# Nanobody variants against PHLDB1

The target was human Pleckstrin homology-like domain family B member 1 (PHLDB1).

Target sequence: SKVCRGYLVKMGGKIKSWKKRWFVFDRLKRTLSYYVDKHETKLKGVIYFQAIEEVYYDHLRSAAKKRFFRFTMVTESPNPALTFCVKTHDRLYYMVAPSAEAMRIWMDVIVTGAE

Starting nanobody, numbered sequentially: EVQLVESGGGLVQPGGSLRLSCAASGFDFDVFWMSWVRQAPGKGLEWIGRIVTYGSTLYNPSLKSLVTISRDNSKNTLYLQMNSLRAEDTATYYCARDVMFIQNPKTGETTQYMDVWGQGTTVTVSS

Structure prediction before any mutation:
């Protein structure tokens, strides 16, 4: 089975600041989990594949759809071109990849998992 | 300027095969999901399929047996292979950069959203 691990910078849930988290994608468990760090000892959250409603390149979403929602969120991603989003019923997750290659890998695995 | 240019369309006999190409420029092609869409004369848009950056594909179930999407990231080129063509496959074929996946988790219904489109290439299937 396929597992993908790595650091992404994400917008926090309680405290709205950009935080580095260790993400673990697991196709068999059908989860995208994130931890404080790569030791995987403190789980911070779990995104279940069946809860995923949207996956998109944040910077390229149509202006009409995003201009109202962008106003209510922190618009200052540390790297907008490398920011992608995953939406569930409960939450919109903003993640910033460390490189374009990392972004394409994470977007690919997440979308194929959710499908 | 971001551009997508399709080529390879033309007249083909029923039962024949055709490969379409889409040349991408002005953006980092190997980072983006890509889709093919077609429009038969007088009809609406029909999504054919999407390919992720490492090559995994998702197809319209009604077309899955007729088409294969592939990409060559080193050449910034997207491909559509069509086989066993029929008169109803006559259409303008577009490549598009696919930037958003939406699904209804209860029903499995999905929507793709494309921000950049090519001008299309026309395929005519006729004797």
């Amino acid at each position: 089975s396929k597992v993908c691990r790595g650091y992404l910078v994400k917008m926090g849930g309680k405290i709205k600041s950009w935080k580095k988290r260790w993400f673990v994608f697991d196709r068999l468990k059908r989860t995208l989990s994130y931890y404080v760090d790569k030791h995987e000892t403190k789980l911070k959250g779990v995104i279940y594949f069946q809860a995923i409603e949207e996956v998109y390149y944040d910077h390229l979403r149509s202006a009409a759809k995003k201009r109202f929602f962008r106003f209510t969120m922190v618009t200052e991603s540390p790297n907008p071109a490398l920011t992608f989003c995953v939406k569930t019923h409960d939450r919109l997750y903003y993640m910033v990849a460390p490189s374009a290659e990392a972004m394409r890998i994470w977007m690919d695995v997440i979308v194929t998992g959710a499908e | 300027e971001v551009q997508l240019v399709e080529s390879g369309g033309g007249l083909v006999q029923p039962g024949g095969s055709l490969r379409l190409s889409c040349a991408a420029s002005g953006f980092d092609f190997d980072v983006f999901w890509m889709s093919w869409v077609r429009q038969a004369p007088g009809k609406g848009l029909e999504w054919i399929g999407r390919i992720v950056t490492y090559g995994s594909t998702l197809y319209n179930p009604s077309l899955k047996s007729l088409v294969t999407i592939s990409r060559d990231n080193s050449k910034n080129t997207l491909y559509l292979q069509m086989n066993s063509l029929r008169a109803e496959d006559t259409a303008t074929y577009y490549c598009a950069r696919d930037v958003m996946f939406i699904q209804n988790p209860k029903t499995g219904e999905t929507t793709q959203y494309m921000d950049v489109w090519g001008q299309g290439t026309t395929v005519t299937v006729s004797s």

All structures and outcomes here were predicted rather than measured, and real binding may differ.

## Tryptophan 33 to leucine, methionine 100 to tryptophan

Benchmarked against the starting baseline, this mutant ranked far lower for predicted binding. In CDR1, Trp33 had packed against target Val55, Tyr57, Met107 and Val111 and hydrogen-bonded to Asp108. In CDR3, Met100 had touched target Glu54, Tyr56 and Arg61. The mutant could not be placed reliably. Leucine lacks tryptophan's breadth and ring NH, but either replacement could have been responsible.

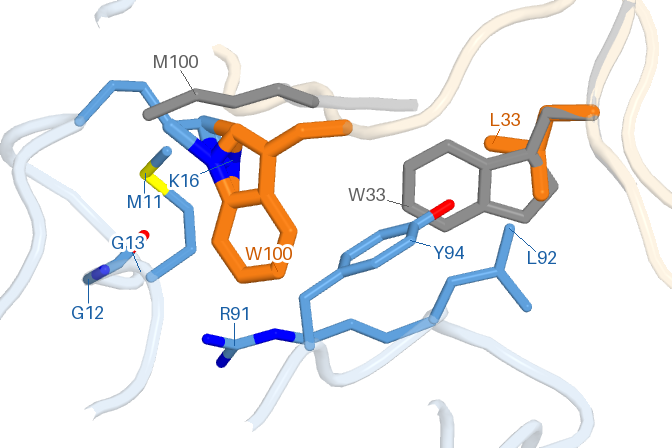
Tryptophan 33 to leucine and methionine 100 to tryptophan, with the old binder overlaid on the new pose: old side chains gray, new ones orange, and target residues including Met11, Lys16 and Tyr94 blue. Each close-up shows one of several predicted models, with close polar atoms joined by dashes; a bond that most other predictions lack is treated as absent in the text.

## Leucine 58 to histidine

The model indicated that this CDR2 replacement left binding about the same, so the baseline stood. Both side chains rested against target Glu115, suggesting that this contact did not require a hydrophobic residue.

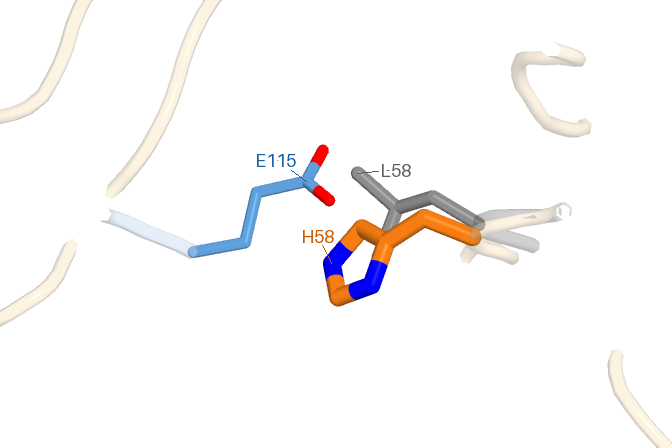
Leucine 58 to histidine, beside target Glu115.

## Tryptophan 33 to valine, glutamine 103 to arginine

Incorporating these replacements was predicted to reduce affinity sharply, and neither was kept. Gln103, in CDR3, had hydrogen-bonded to the target backbone at Ile52, Glu53 and Ala114. No dependable pose emerged. Losing the binder's Trp33 ring was again a plausible cause, though arginine's effect could not be separated.

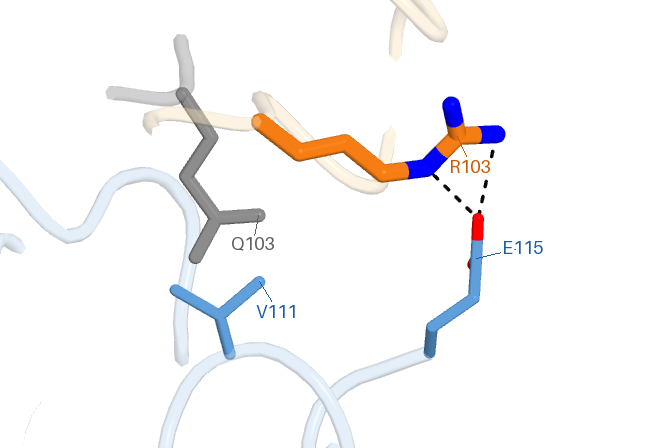
Glutamine 103 to arginine near target Val111 and Glu115, with the old binder overlaid on the new pose.

## Valine 52 to phenylalanine, glutamine 103 to lysine

This mutant ranked higher for predicted binding and became the baseline. In CDR2, Phe52 kept valine's contacts with target Asp108 and Thr112 and added Val111, plausibly covering more of the helix. Binder Lys103 retained the bonds to target Glu53 and Ala114 and exchanged the Ile52 backbone for that of Phe49. Binder Asp30 also gained a salt bridge to target Arg104. Neither replacement could be credited alone.

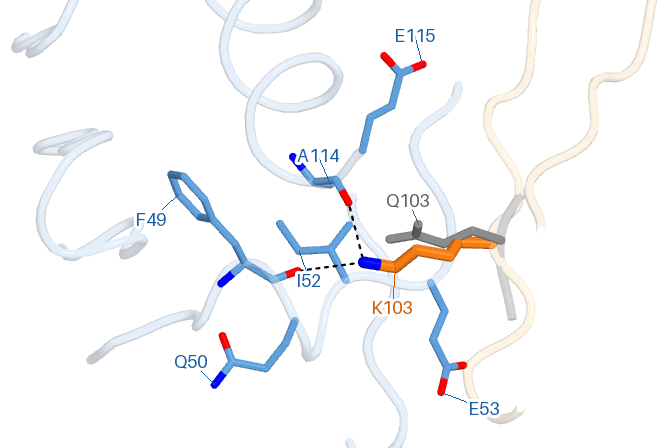
Glutamine 103 to lysine, with target Phe49, Ile52, Glu53 and Ala114.

## Tyrosine 54 to isoleucine

In the model, this CDR2 replacement weakened the interface, so tyrosine stayed. Isoleucine preserved the backbone hydrogen bond to target Asp108 but lost the packing against Ile105, perhaps through shorter reach. Binder Trp33 also lost its contact with target Val55 and its backbone bond to Tyr57.

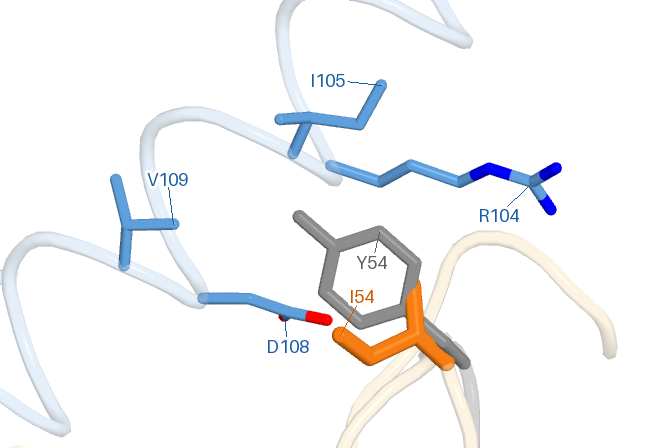
Tyrosine 54 to isoleucine, with target Arg104, Ile105 and Asp108.

## Methionine 100 to tryptophan

On its own, this replacement probably reduced predicted affinity, and it was set aside. Methionine had lain against target Glu54 and Tyr56. Tryptophan hydrogen-bonded to target Glu54 and spread across Tyr56, Arg61, Ala64, Lys65 and Phe68, while binder Lys103 lost its bond to target Phe49. The broader contacts did not readily explain the outcome.

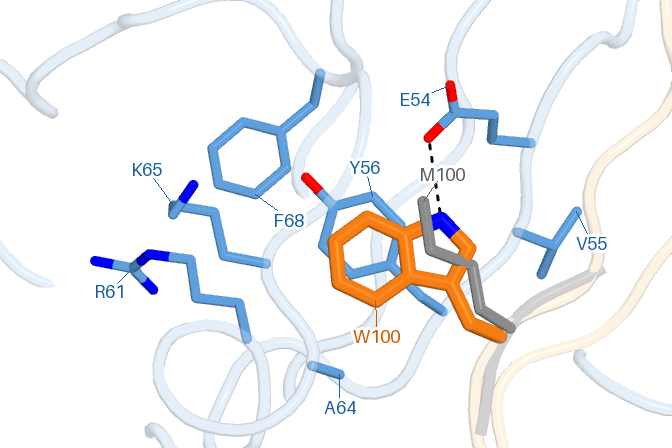
Methionine 100 to tryptophan, with target Glu54, Tyr56, Arg61 and Phe68.

## Phenylalanine 52 to valine, tyrosine 54 to proline

Against the baseline, this mutant ranked far lower for computed binding and was dropped. It removed the CDR2 rings that had met target Ile105, Asp108, Val111 and Thr112, and its placement was uncertain. The starting nanobody had accommodated Val52, so suspicion fell on proline, which restricts the backbone and lacks an amide hydrogen, although its effect was not isolated.

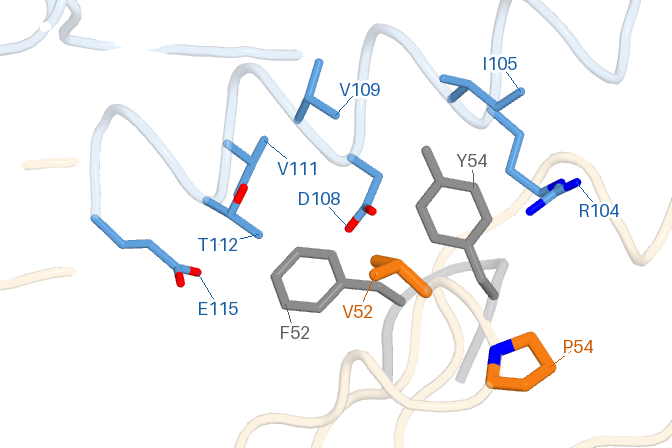
Phenylalanine 52 to valine and tyrosine 54 to proline, with target Ile105, Asp108 and Val111.

## Phenylalanine 32 to glutamate, phenylalanine 52 to valine

The model suggested that this pair greatly weakened the interface, and the baseline remained. Phe32, in CDR1, had leaned on target Tyr57 and Leu60, but the mutant had no trustworthy bound arrangement. Putting a charge against those largely nonpolar side chains may have compounded the loss of the binder's Phe52 ring.

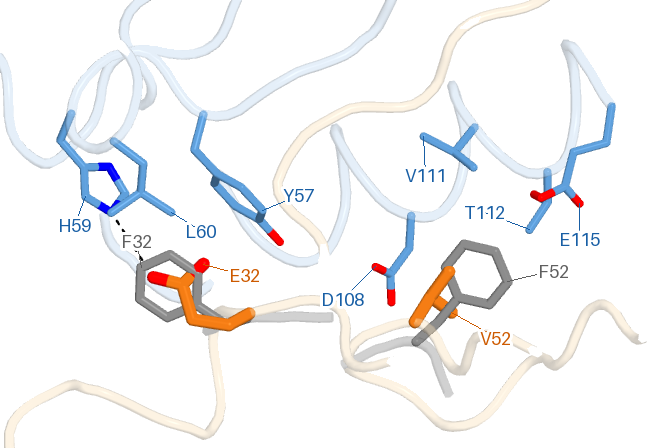
Phenylalanine 32 to glutamate and phenylalanine 52 to valine, with target Tyr57, Leu60, Asp108 and Val111.

## Methionine 100 to lysine

Incorporating lysine was predicted to boost affinity greatly, and this mutant became the baseline. Lys100 preserved methionine's packing against target Glu54 and Tyr56 and added a salt bridge to Glu54. Its flexible chain and positive tip apparently suited this strand better than neutral methionine or bulky tryptophan. Elsewhere, binder Arg97 gained a hydrogen bond to target His59, while binder Asp30 lost its salt bridge.

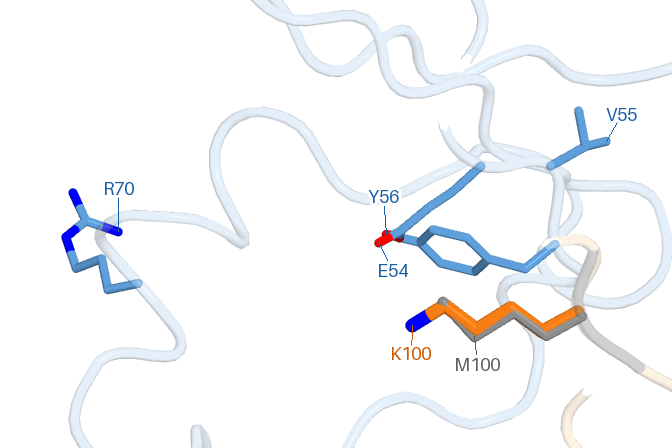
Methionine 100 to lysine, with target Glu54 and Tyr56.

## Valine 31 to leucine, leucine 58 to asparagine

Compared with the baseline, this mutant ranked higher for predicted binding, and both replacements were carried forward. In CDR1, Leu31 kept valine's backbone bond to target Tyr57 and contact with Ala100, and extended to the hydrophobic Leu82 and Met103. Binder Asn58 hydrogen-bonded to target Glu115, which leucine had only grazed. Fuller packing, the polar bond or both could have helped.

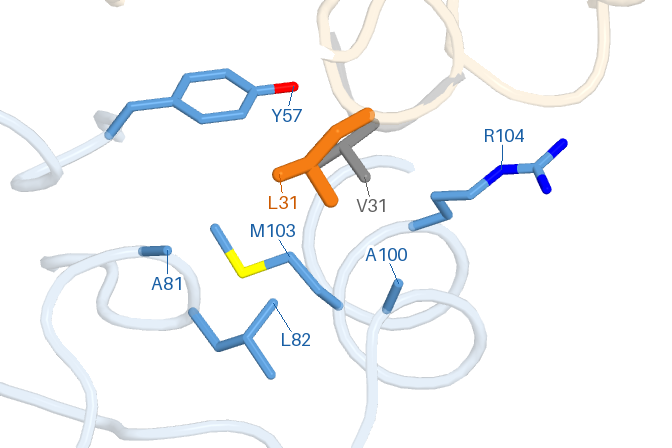
Valine 31 to leucine, with target Tyr57, Leu82, Ala100 and Met103.

## Proline 105 to isoleucine

According to the model, this CDR3 replacement severely weakened the interface, so proline stayed. Pro105 had sat against target Glu53, whereas the mutant found no convincing position. Proline's rigid ring may have held the loop in shape beside the target strand.

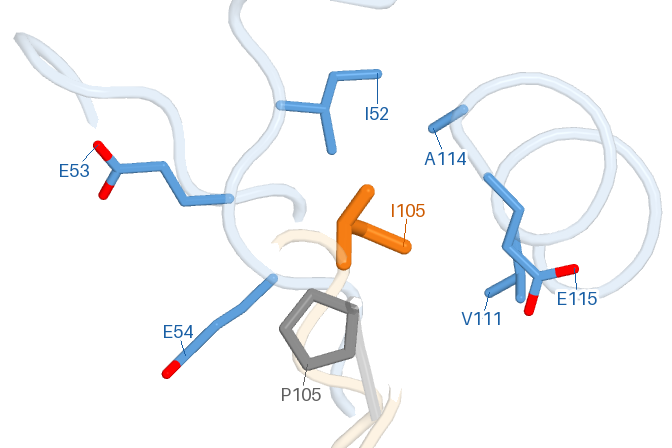
Proline 105 to isoleucine near target Ile52, Glu53 and Glu54, with the old binder overlaid on the new pose.

## Tryptophan 33 to tyrosine

Introducing tyrosine was expected to reduce affinity steeply, and it was not adopted. Tyr33 still touched target Met107 and Val111 and hydrogen-bonded to Asp108, even adding bonds to the helix backbone. However, it lost its contacts with target Val55 and Tyr57. Tryptophan's larger ring system seemed necessary to span helix and strand, consistent with the earlier mutants carrying leucine or valine here.

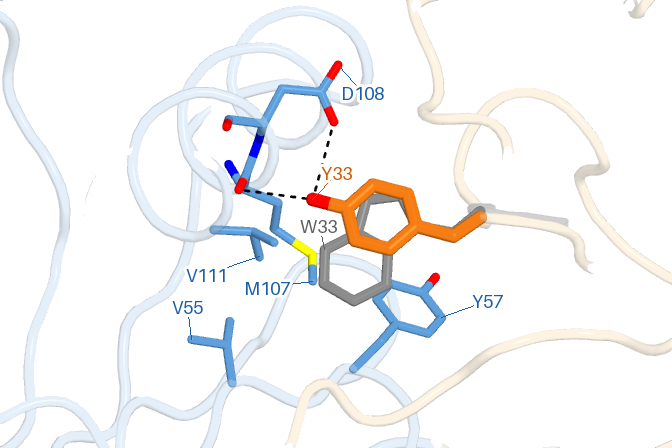
Tryptophan 33 to tyrosine, with target Val55, Tyr57, Met107, Asp108 and Val111.

## Phenylalanine 101 to asparagine

This CDR3 mutant ranked below the baseline for predicted binding and was discarded. Asn101 kept the backbone pairing with target Val55 and contact with Val111, but lost phenylalanine's packing against Val55, Ala114 and Glu115. A small amide presumably covered this mostly nonpolar patch poorly.

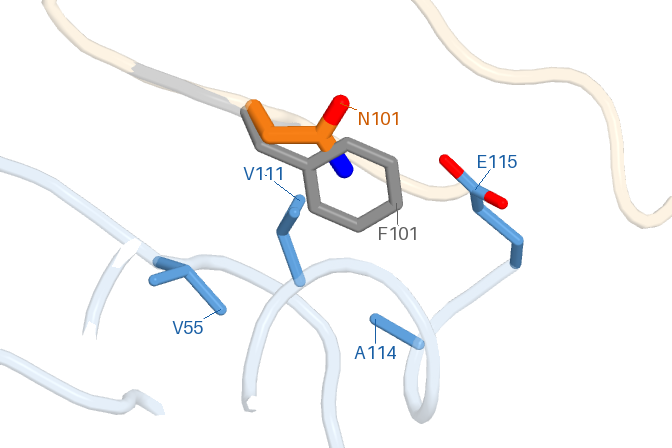
Phenylalanine 101 to asparagine, with target Val55, Val111, Ala114 and Glu115.

## Arginine 97 to serine

The model indicated that this CDR3 replacement greatly weakened the interface, so arginine remained. Arg97 had hydrogen-bonded to target His59, while serine, probably too short, made no consistent target contact. Contacts also shifted in CDR1 and CDR2, suggesting that arginine helped seat the loops.

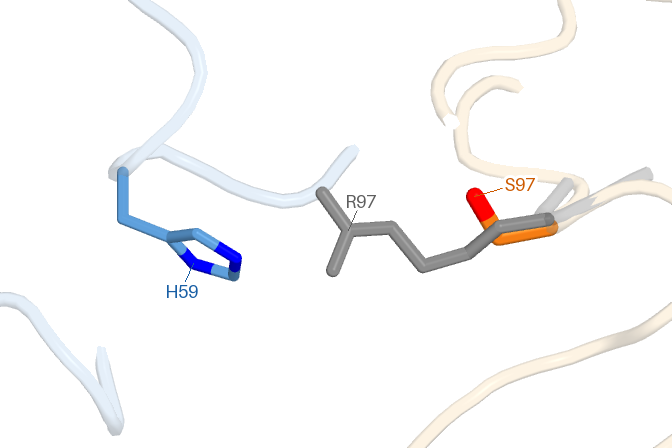
Arginine 97 to serine, with target His59.

## The resulting design

The best design combined valine 31 to leucine, valine 52 to phenylalanine, leucine 58 to asparagine, methionine 100 to lysine and glutamine 103 to lysine. It ranked far above the start for predicted binding, with a confidently modelled interface.

Final sequence: EVQLVESGGGLVQPGGSLRLSCAASGFDFDLFWMSWVRQAPGKGLEWIGRIFTYGSTNYNPSLKSLVTISRDNSKNTLYLQMNSLRAEDTATYYCARDVKFIKNPKTGETTQYMDVWGQGTTVTVSS

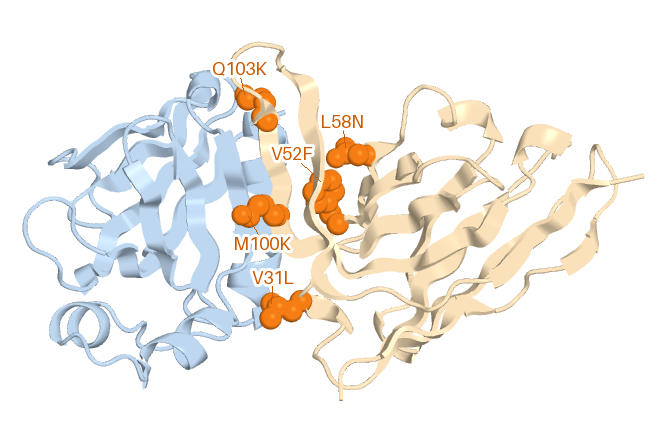
The whole final complex, with the target pale blue, the binder pale orange and side chains differing from the start as orange spheres.

## What the predictions favored

The predictions favored a binder that gripped both the target's Glu53–Tyr57 strand and its helix around Asp108. Binder residues 99, 101 and 103 paired with the strand through their backbones, while the large aromatics Trp33 and Phe101 bridged strand and helix. Single replacements also supported Lys100 for its charge opposite target Glu54, Arg97 for its reach to target His59, Tyr54 for packing against the helix, and Pro105, perhaps for rigidity.

Paired replacements gave less certain support for hydrophobic side chains at binder positions 31, 32 and 52, a hydrogen-bond donor at 58 and lysine at 103. The changes to avoid in the binder were shrinking the interface aromatics, shortening Arg97, replacing Pro105 and probably adding bulk at 100, where more contacts did not mean better predicted binding.